User: The target is the S1 motif domain of translation initiation factor 2 subunit alpha from Halobacterium salinarum: GELVVGKVDDIEDFGVFVDLEQYQDKRGLVHVSEVASGWIKNVRDHVNEDQTVVAKVLGVDESAQQIDLSLK

The starting design is a 76-residue minibinder: MSIYDRLLEAVEENPELNRPAPDDEDEAEELASELRREAGLDAEDEDDVFSALQYGFSNPGSIADVVRAYRAFRSR

This is the structural model for those sequences.
């Protein structure tokens, strides 16, 4: 996948939602498995709300209006 | 042959390893160690094993189910 720039919008135990200016009609999701290498104890140890991130696009889920991202 | 293919083979050869996906780090460390040894993977691969196991947070199931789902997720 391509690289995109976005801003962390919301942080959950299962992942990180990212606002993407390039895909304004969809939300980005970094699943907890894609936040960093290894087992993630706390997602908030790795990212902050409003943080700008560069992520790789893994795929698009049109039915969920979602773009799957990876920070790895 | 991917590490996920090796993990699936290991579980097929030793079904006792096909436990429910872990929900905490201590359980994950124990399972990753056993899975890595059975699959013949080295320490370099351990982080990828952890990632596959943690994919179960959104895709609950047995280890085989979770690894299969993660393999598909990463191959997109």
């Amino acid at each position: 996948g391509e690289l995109v720039v976005g801003k962390v919008d919301d942080i959950e135990d299962f992942g990180v939602f990212v606002d993407l200016e390039q895909y304004q009609d969809k939300r980005g999701l970094v699943h907890v498995s894609e936040v960093a290498s290894g087992w993630i104890k706390n997602v908030r140890d790795h990212v902050n709300e409003d943080q700008t991130v560069v992520a790789k696009v893994l795929g698009v889920d049109e039915s969920a209006q979602q773009i799957d991202l990876s920070l790895k | 042959m991917s590490i996920y293919d090796r993990l699936l083979e290991a579980v097929e050869e030793n079904p006792e390893l096909n436990r429910p996906a872990p929900d905490d780090e201590d359980e994950a460390e124990e399972l990753a160690s056993e899975l890595r040894r059975e699959a013949g993977l080295d320490a370099e691969d351990e982080d990828d094993v952890f990632s596959a196991l943690q994919y179960g947070f959104s895709n609950p199931g047995s280890i085989a189910d979770v690894v299969r789902a993660y393999r598909a997720f990463r191959s997109r």

Where do they meet?

Advisor: All structures and binding outcomes here are computed, not measured. Binder helices 2 and 3 meet the target loop running from Ser37 to Lys41, gathering around its Trp39. Helix 3 also lies against target His31, Val32 and Ser33. Binder helix 4 and the tail beyond it reach target Glu34, Leu58 and Asp68.

User: What does Y55V, in helix 3, do?

Advisor: Computed binding drops sharply. Binder Tyr55 rests against target His31 and Ser33, and a short valine probably cannot cover that surface. The variant cannot be placed reliably on the target, so its contacts are unknown.

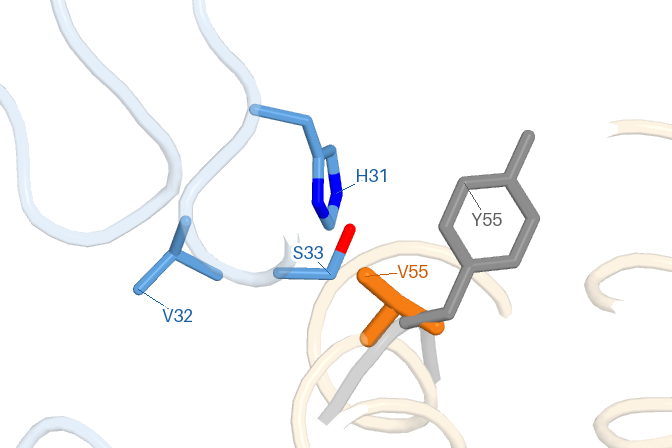
Y55V overlaid on the earlier pose near target His31, Val32 and Ser33, with the old side chain gray, the new one orange and target residues blue. These views use one predicted model apiece and draw its polar contacts as dashes; some don't hold up in repeat predictions, and the text doesn't count them.

User: And F50T, in the same helix?

Advisor: The predicted effect is about neutral, and the starting design remains the current lead. Like phenylalanine, threonine touches target Gly38 and Trp39, although binder Pro22 loses contact with that tryptophan. An aromatic ring seems dispensable here.

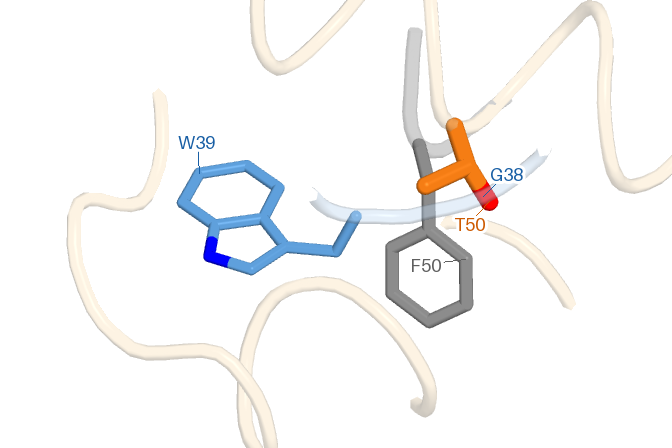
F50T beside target Gly38 and Trp39.

User: What about F50I?

Advisor: Computed binding goes up, and this variant becomes the current lead. Binder Ile50 keeps the contacts with target Gly38 and Trp39, and a compact, fully nonpolar side chain may fit this loop better. Elsewhere, binder Pro22 leaves target Trp39, binder Phe57 shifts from target Val32 and Trp39 toward Asp13, and binder Arg76 settles against target Asp68, so the gain may not be purely local.

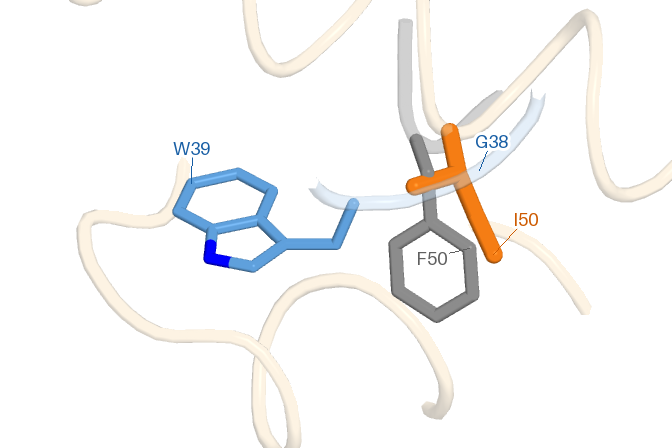
F50I beside target Gly38 and Trp39.

User: How does F73W, in helix 4, fare?

Advisor: It is strongly disfavored by the calculation. Tryptophan keeps phenylalanine's contacts with target Glu34, Leu58 and Asp68 and adds His31, while binder Asp48 gains a salt bridge to target Lys72. However, binder Tyr55 and Arg76 lose their packing against target Ser33 and Asp68, respectively. The larger ring may unsettle its neighbors.

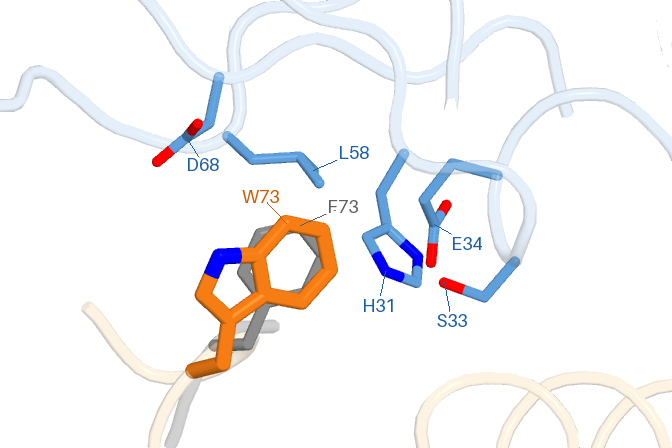
F73W among target His31, Glu34, Leu58 and Asp68.

User: What happens with Y70W, one turn earlier?

Advisor: The predicted effect is strongly negative. Binder Tyr70 lies against target Glu34 and hydrogen-bonds to it. Tryptophan is bulkier and lacks the hydroxyl, which may spoil that pairing, but the model gives no dependable arrangement of the complex to check this against.

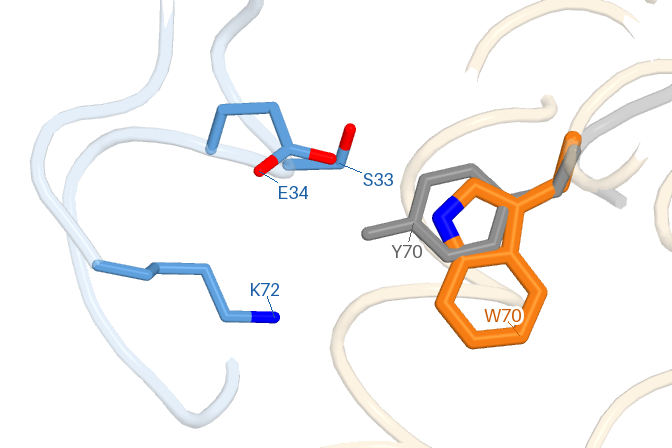
Y70W with target Ser33, Glu34 and Lys72.

User: And A28T, in helix 2?

Advisor: Computed binding goes down. Both alanine and threonine touch target Trp39, so the contacts do not explain the loss. A branched, partly polar side chain may fit less comfortably against the ring than a methyl group.

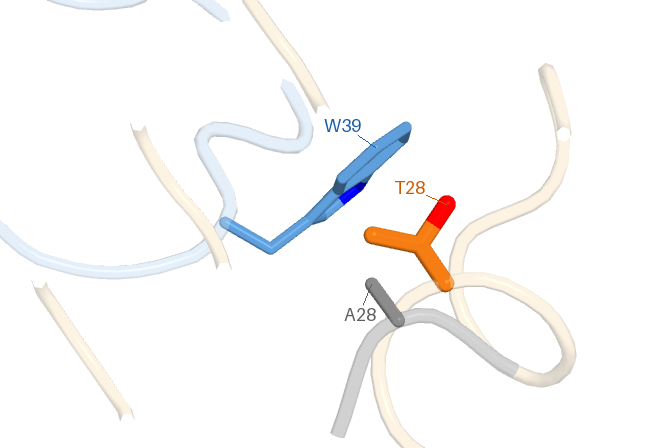
A28T next to target Trp39.

User: What does E25W do in that helix?

Advisor: The variant is less likely to bind, by the model. In the current lead, binder Glu25 touches target Trp39, and tryptophan reaches target Lys41 as well. But binder Tyr55 loses target Ser33, and binder Phe57 loses target Asp13 and Phe14, suggesting that bulk here disturbs how helix 3 sits.

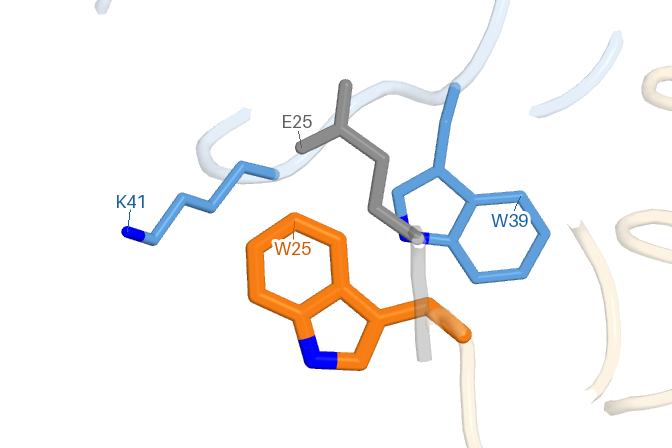
E25W near target Trp39 and Lys41.

User: Back in helix 4, what about F73N?

Advisor: Computed binding falls steeply. Where binder Phe73 lies against target Glu34, Leu58 and Asp68, asparagine only grazes the latter two. Binder Arg76 also loses its packing against target Asp68. A salt bridge appears between binder Asp48 and target Lys72, but apparently cannot make up for the ring's nonpolar surface.

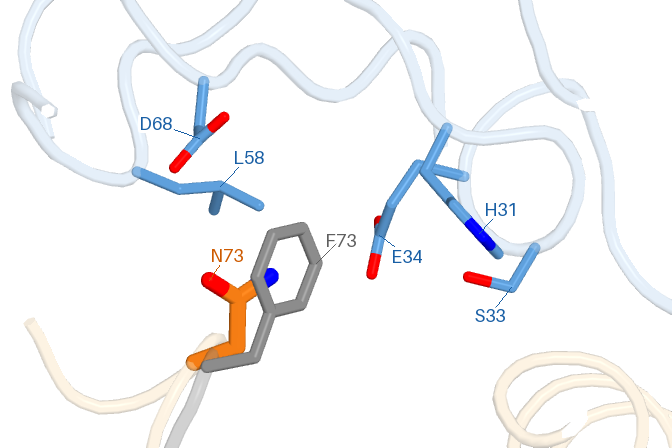
F73N among target Glu34, Leu58 and Asp68.

User: How does I50N compare with the current lead?

Advisor: Its predicted effect is negative. Asparagine still meets target Gly38 and Trp39, while binder Phe57 returns from target Asp13 to Val32 and Trp39, among other shifts. With the same local partners, the likely cost is partly burying a polar amide where isoleucine offers hydrocarbon.

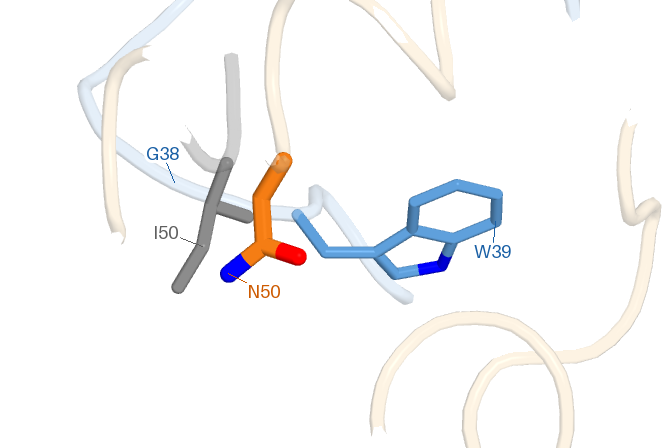
I50N beside target Gly38 and Trp39.

User: And E25A?

Advisor: Computed binding is essentially unchanged, so the mutation is not kept. Alanine retains the contact with target Trp39 and also touches Lys41, while binder Asp47 loses target Gly38. Glutamate's charge and length seem unnecessary here.

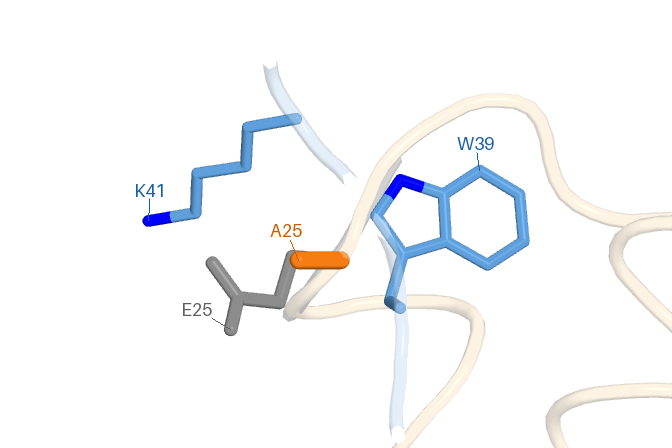
E25A near target Trp39 and Lys41.

User: What about E25L?

Advisor: The calculation heavily disfavors it. Leucine touches target Trp39 and Lys41, and binder Glu29 and Leu53 join it against that tryptophan. Meanwhile, binder Asp47, Gln54 and Tyr55 lose their packing against target Gly38, Ile40 and Ser33, respectively. The new cluster may form at the expense of helix 3's fit.

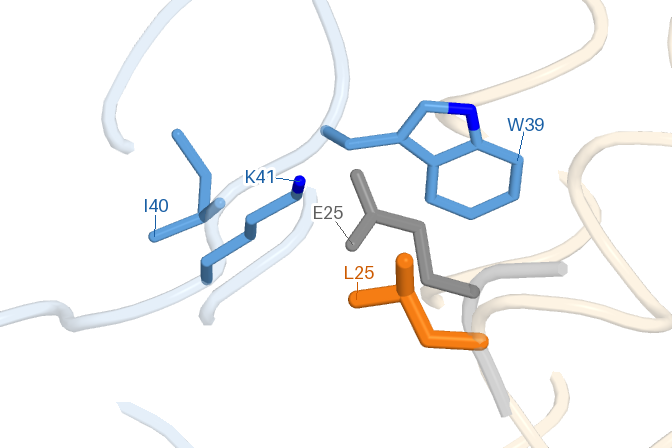
E25L near target Trp39, Ile40 and Lys41, with the old binder overlaid on the new pose.

User: What does S51A do in helix 3?

Advisor: It lowers computed binding. Binder Ser51 hydrogen-bonds to target Lys72, whereas alanine, lacking the hydroxyl, only brushes target Ser33 and Lys72. The missing bond is the likeliest cause, though binder Asp47, Tyr55 and Arg76 also lose contacts.

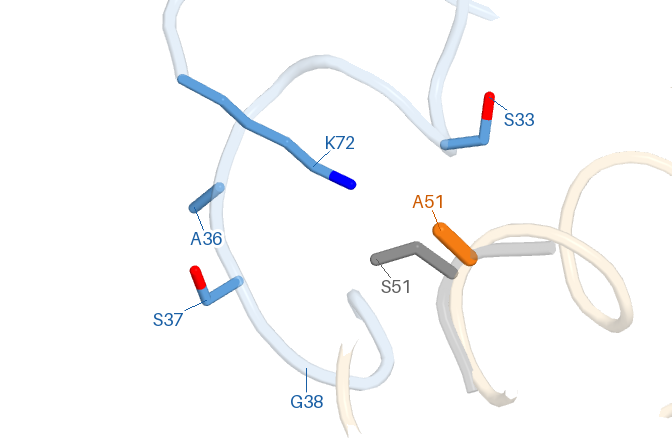
S51A with target Ser33, Ser37, Gly38 and Lys72.

User: And F57W, further along that helix?

Advisor: By the model, this variant is less likely to bind. In the current lead, binder Phe57 touches target Asp13 and Phe14. Tryptophan keeps the first but trades the second for target Val32 and Trp39, and binder Arg76 loses its packing against target Asp68. The bigger ring may fit less well, though the contacts give no clear reason.

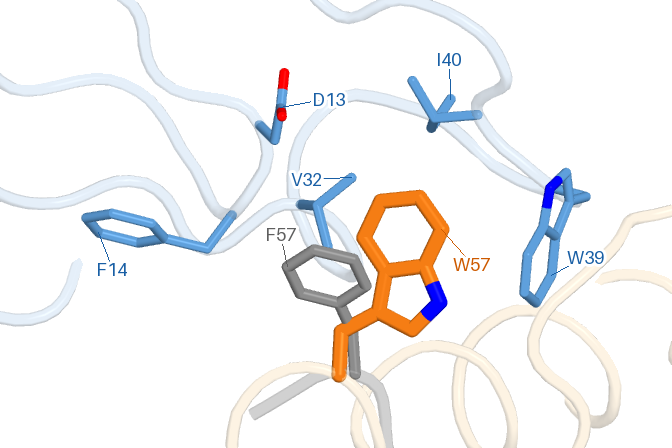
F57W among target Asp13, Phe14, Val32 and Trp39.

User: How does E25F fare?

Advisor: The predicted effect is negative. Phenylalanine adds target Lys41 to the Trp39 contact, and binder Leu53 also reaches that tryptophan, but binder Asp47, Tyr55 and Phe57 lose contacts. Each large hydrophobic residue tried here seems to disturb helix 3, although size alone does not explain why leucine fares worst.

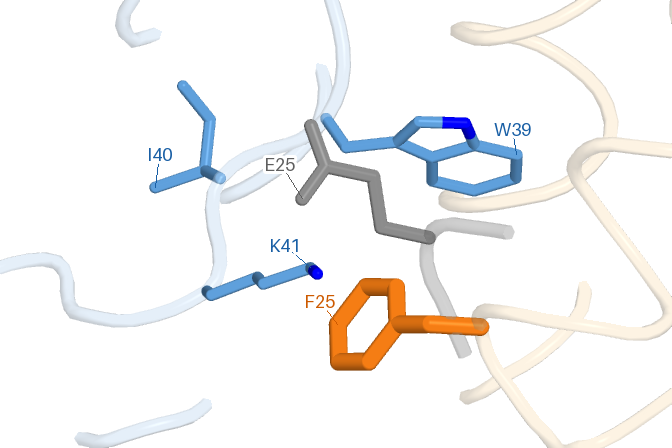
E25F near target Trp39, Ile40 and Lys41.

User: What about F73I?

Advisor: Computed binding declines. Isoleucine only skims target Leu58 and gives up phenylalanine's contacts with target Glu34 and Asp68. The penalty is milder than with asparagine, perhaps because isoleucine is still nonpolar, but it seems to lack the ring's reach.

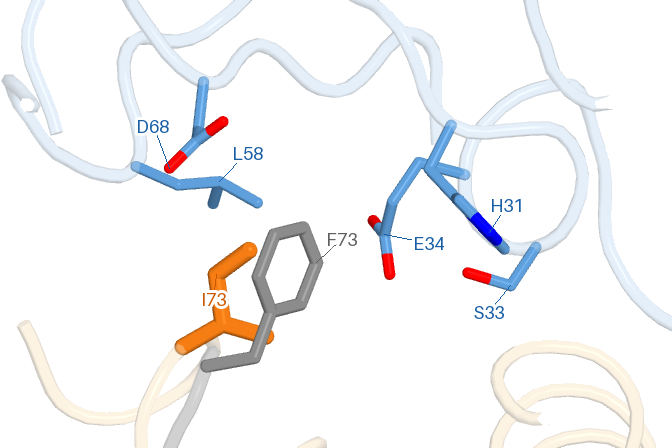
F73I among target Glu34, Leu58 and Asp68.

User: And Q54N, in helix 3?

Advisor: It is disfavored by the calculation. The shorter amide keeps glutamine's hydrogen bond to the backbone of target Ile40 and its contact with Trp39, but exchanges packing against target Val32 and Ile40 for Ser33. Binder Arg74 also ends up near target Lys72, another positive charge. Poorer packing and repulsion may both contribute.

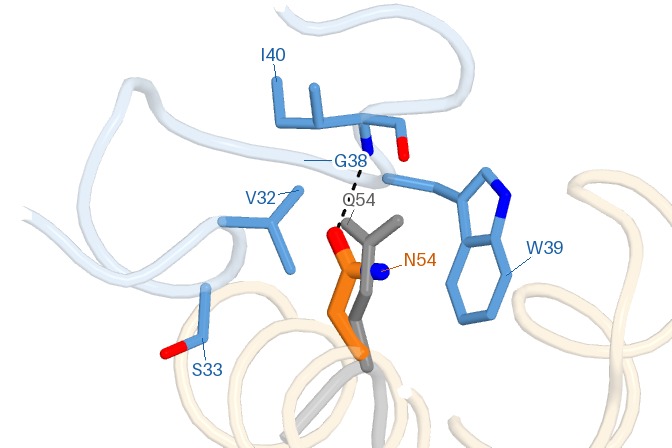
Q54N among target Val32, Ser33, Trp39 and Ile40.

User: What does R76Q do in the binder's tail?

Advisor: The predicted effect is positive, and the variant becomes the current lead. Binder Arg76 lies against target Asp68 and forms a salt bridge with it. Glutamine hydrogen-bonds to that aspartate instead and rests against target Gly59. A shorter, neutral side chain may sit more snugly along these strands while keeping a polar link.

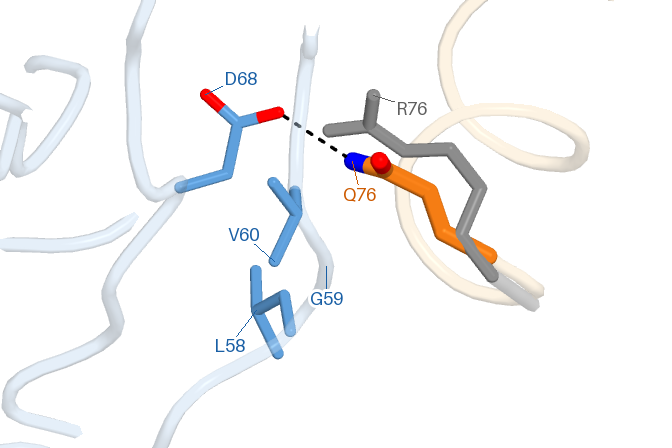
R76Q with target Leu58, Gly59, Val60 and Asp68.

User: Which design is best overall?

Advisor: The F50I/R76Q variant, which has a confidently predicted interface and is far more likely to bind than the start, by the model: MSIYDRLLEAVEENPELNRPAPDDEDEAEELASELRREAGLDAEDEDDVISALQYGFSNPGSIADVVRAYRAFRSQ

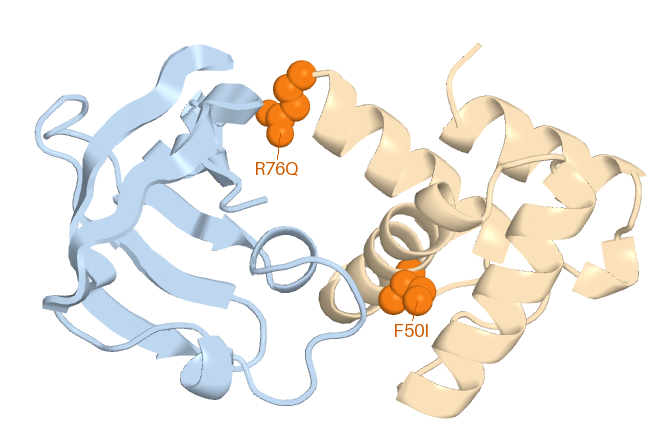
The whole complex, with the target pale blue, the binder pale orange and the F50I/R76Q side chains as orange spheres.

User: So what does this target want from a binder?

Advisor: Around target Trp39, the predictions favor compact nonpolar side chains: isoleucine at binder position 50 and alanine at 28. They also favor binder Gln54, which both packs against the target loop and hydrogen-bonds to its backbone. Binder position 25 accepts glutamate or alanine, but large hydrophobic residues are disfavored.

Across the rest of the site, the calculation prefers particular aromatic rings: binder Tyr55 against target His31 and Ser33, binder Phe57 near target Asp13 and Phe14, binder Tyr70 bonded to target Glu34, and binder Phe73 over target Leu58. It also favors neutral hydrogen-bonding partners for two target charges, with binder Ser51 facing Lys72 and binder Gln76 facing Asp68.

The predictions argue against swapping rings for tryptophan at binder positions 57, 70 and 73, shortening the side chains at 51, 54, 55 and 73, or placing an amide at 50. Added contacts are no guarantee of better computed binding, especially when others are lost elsewhere.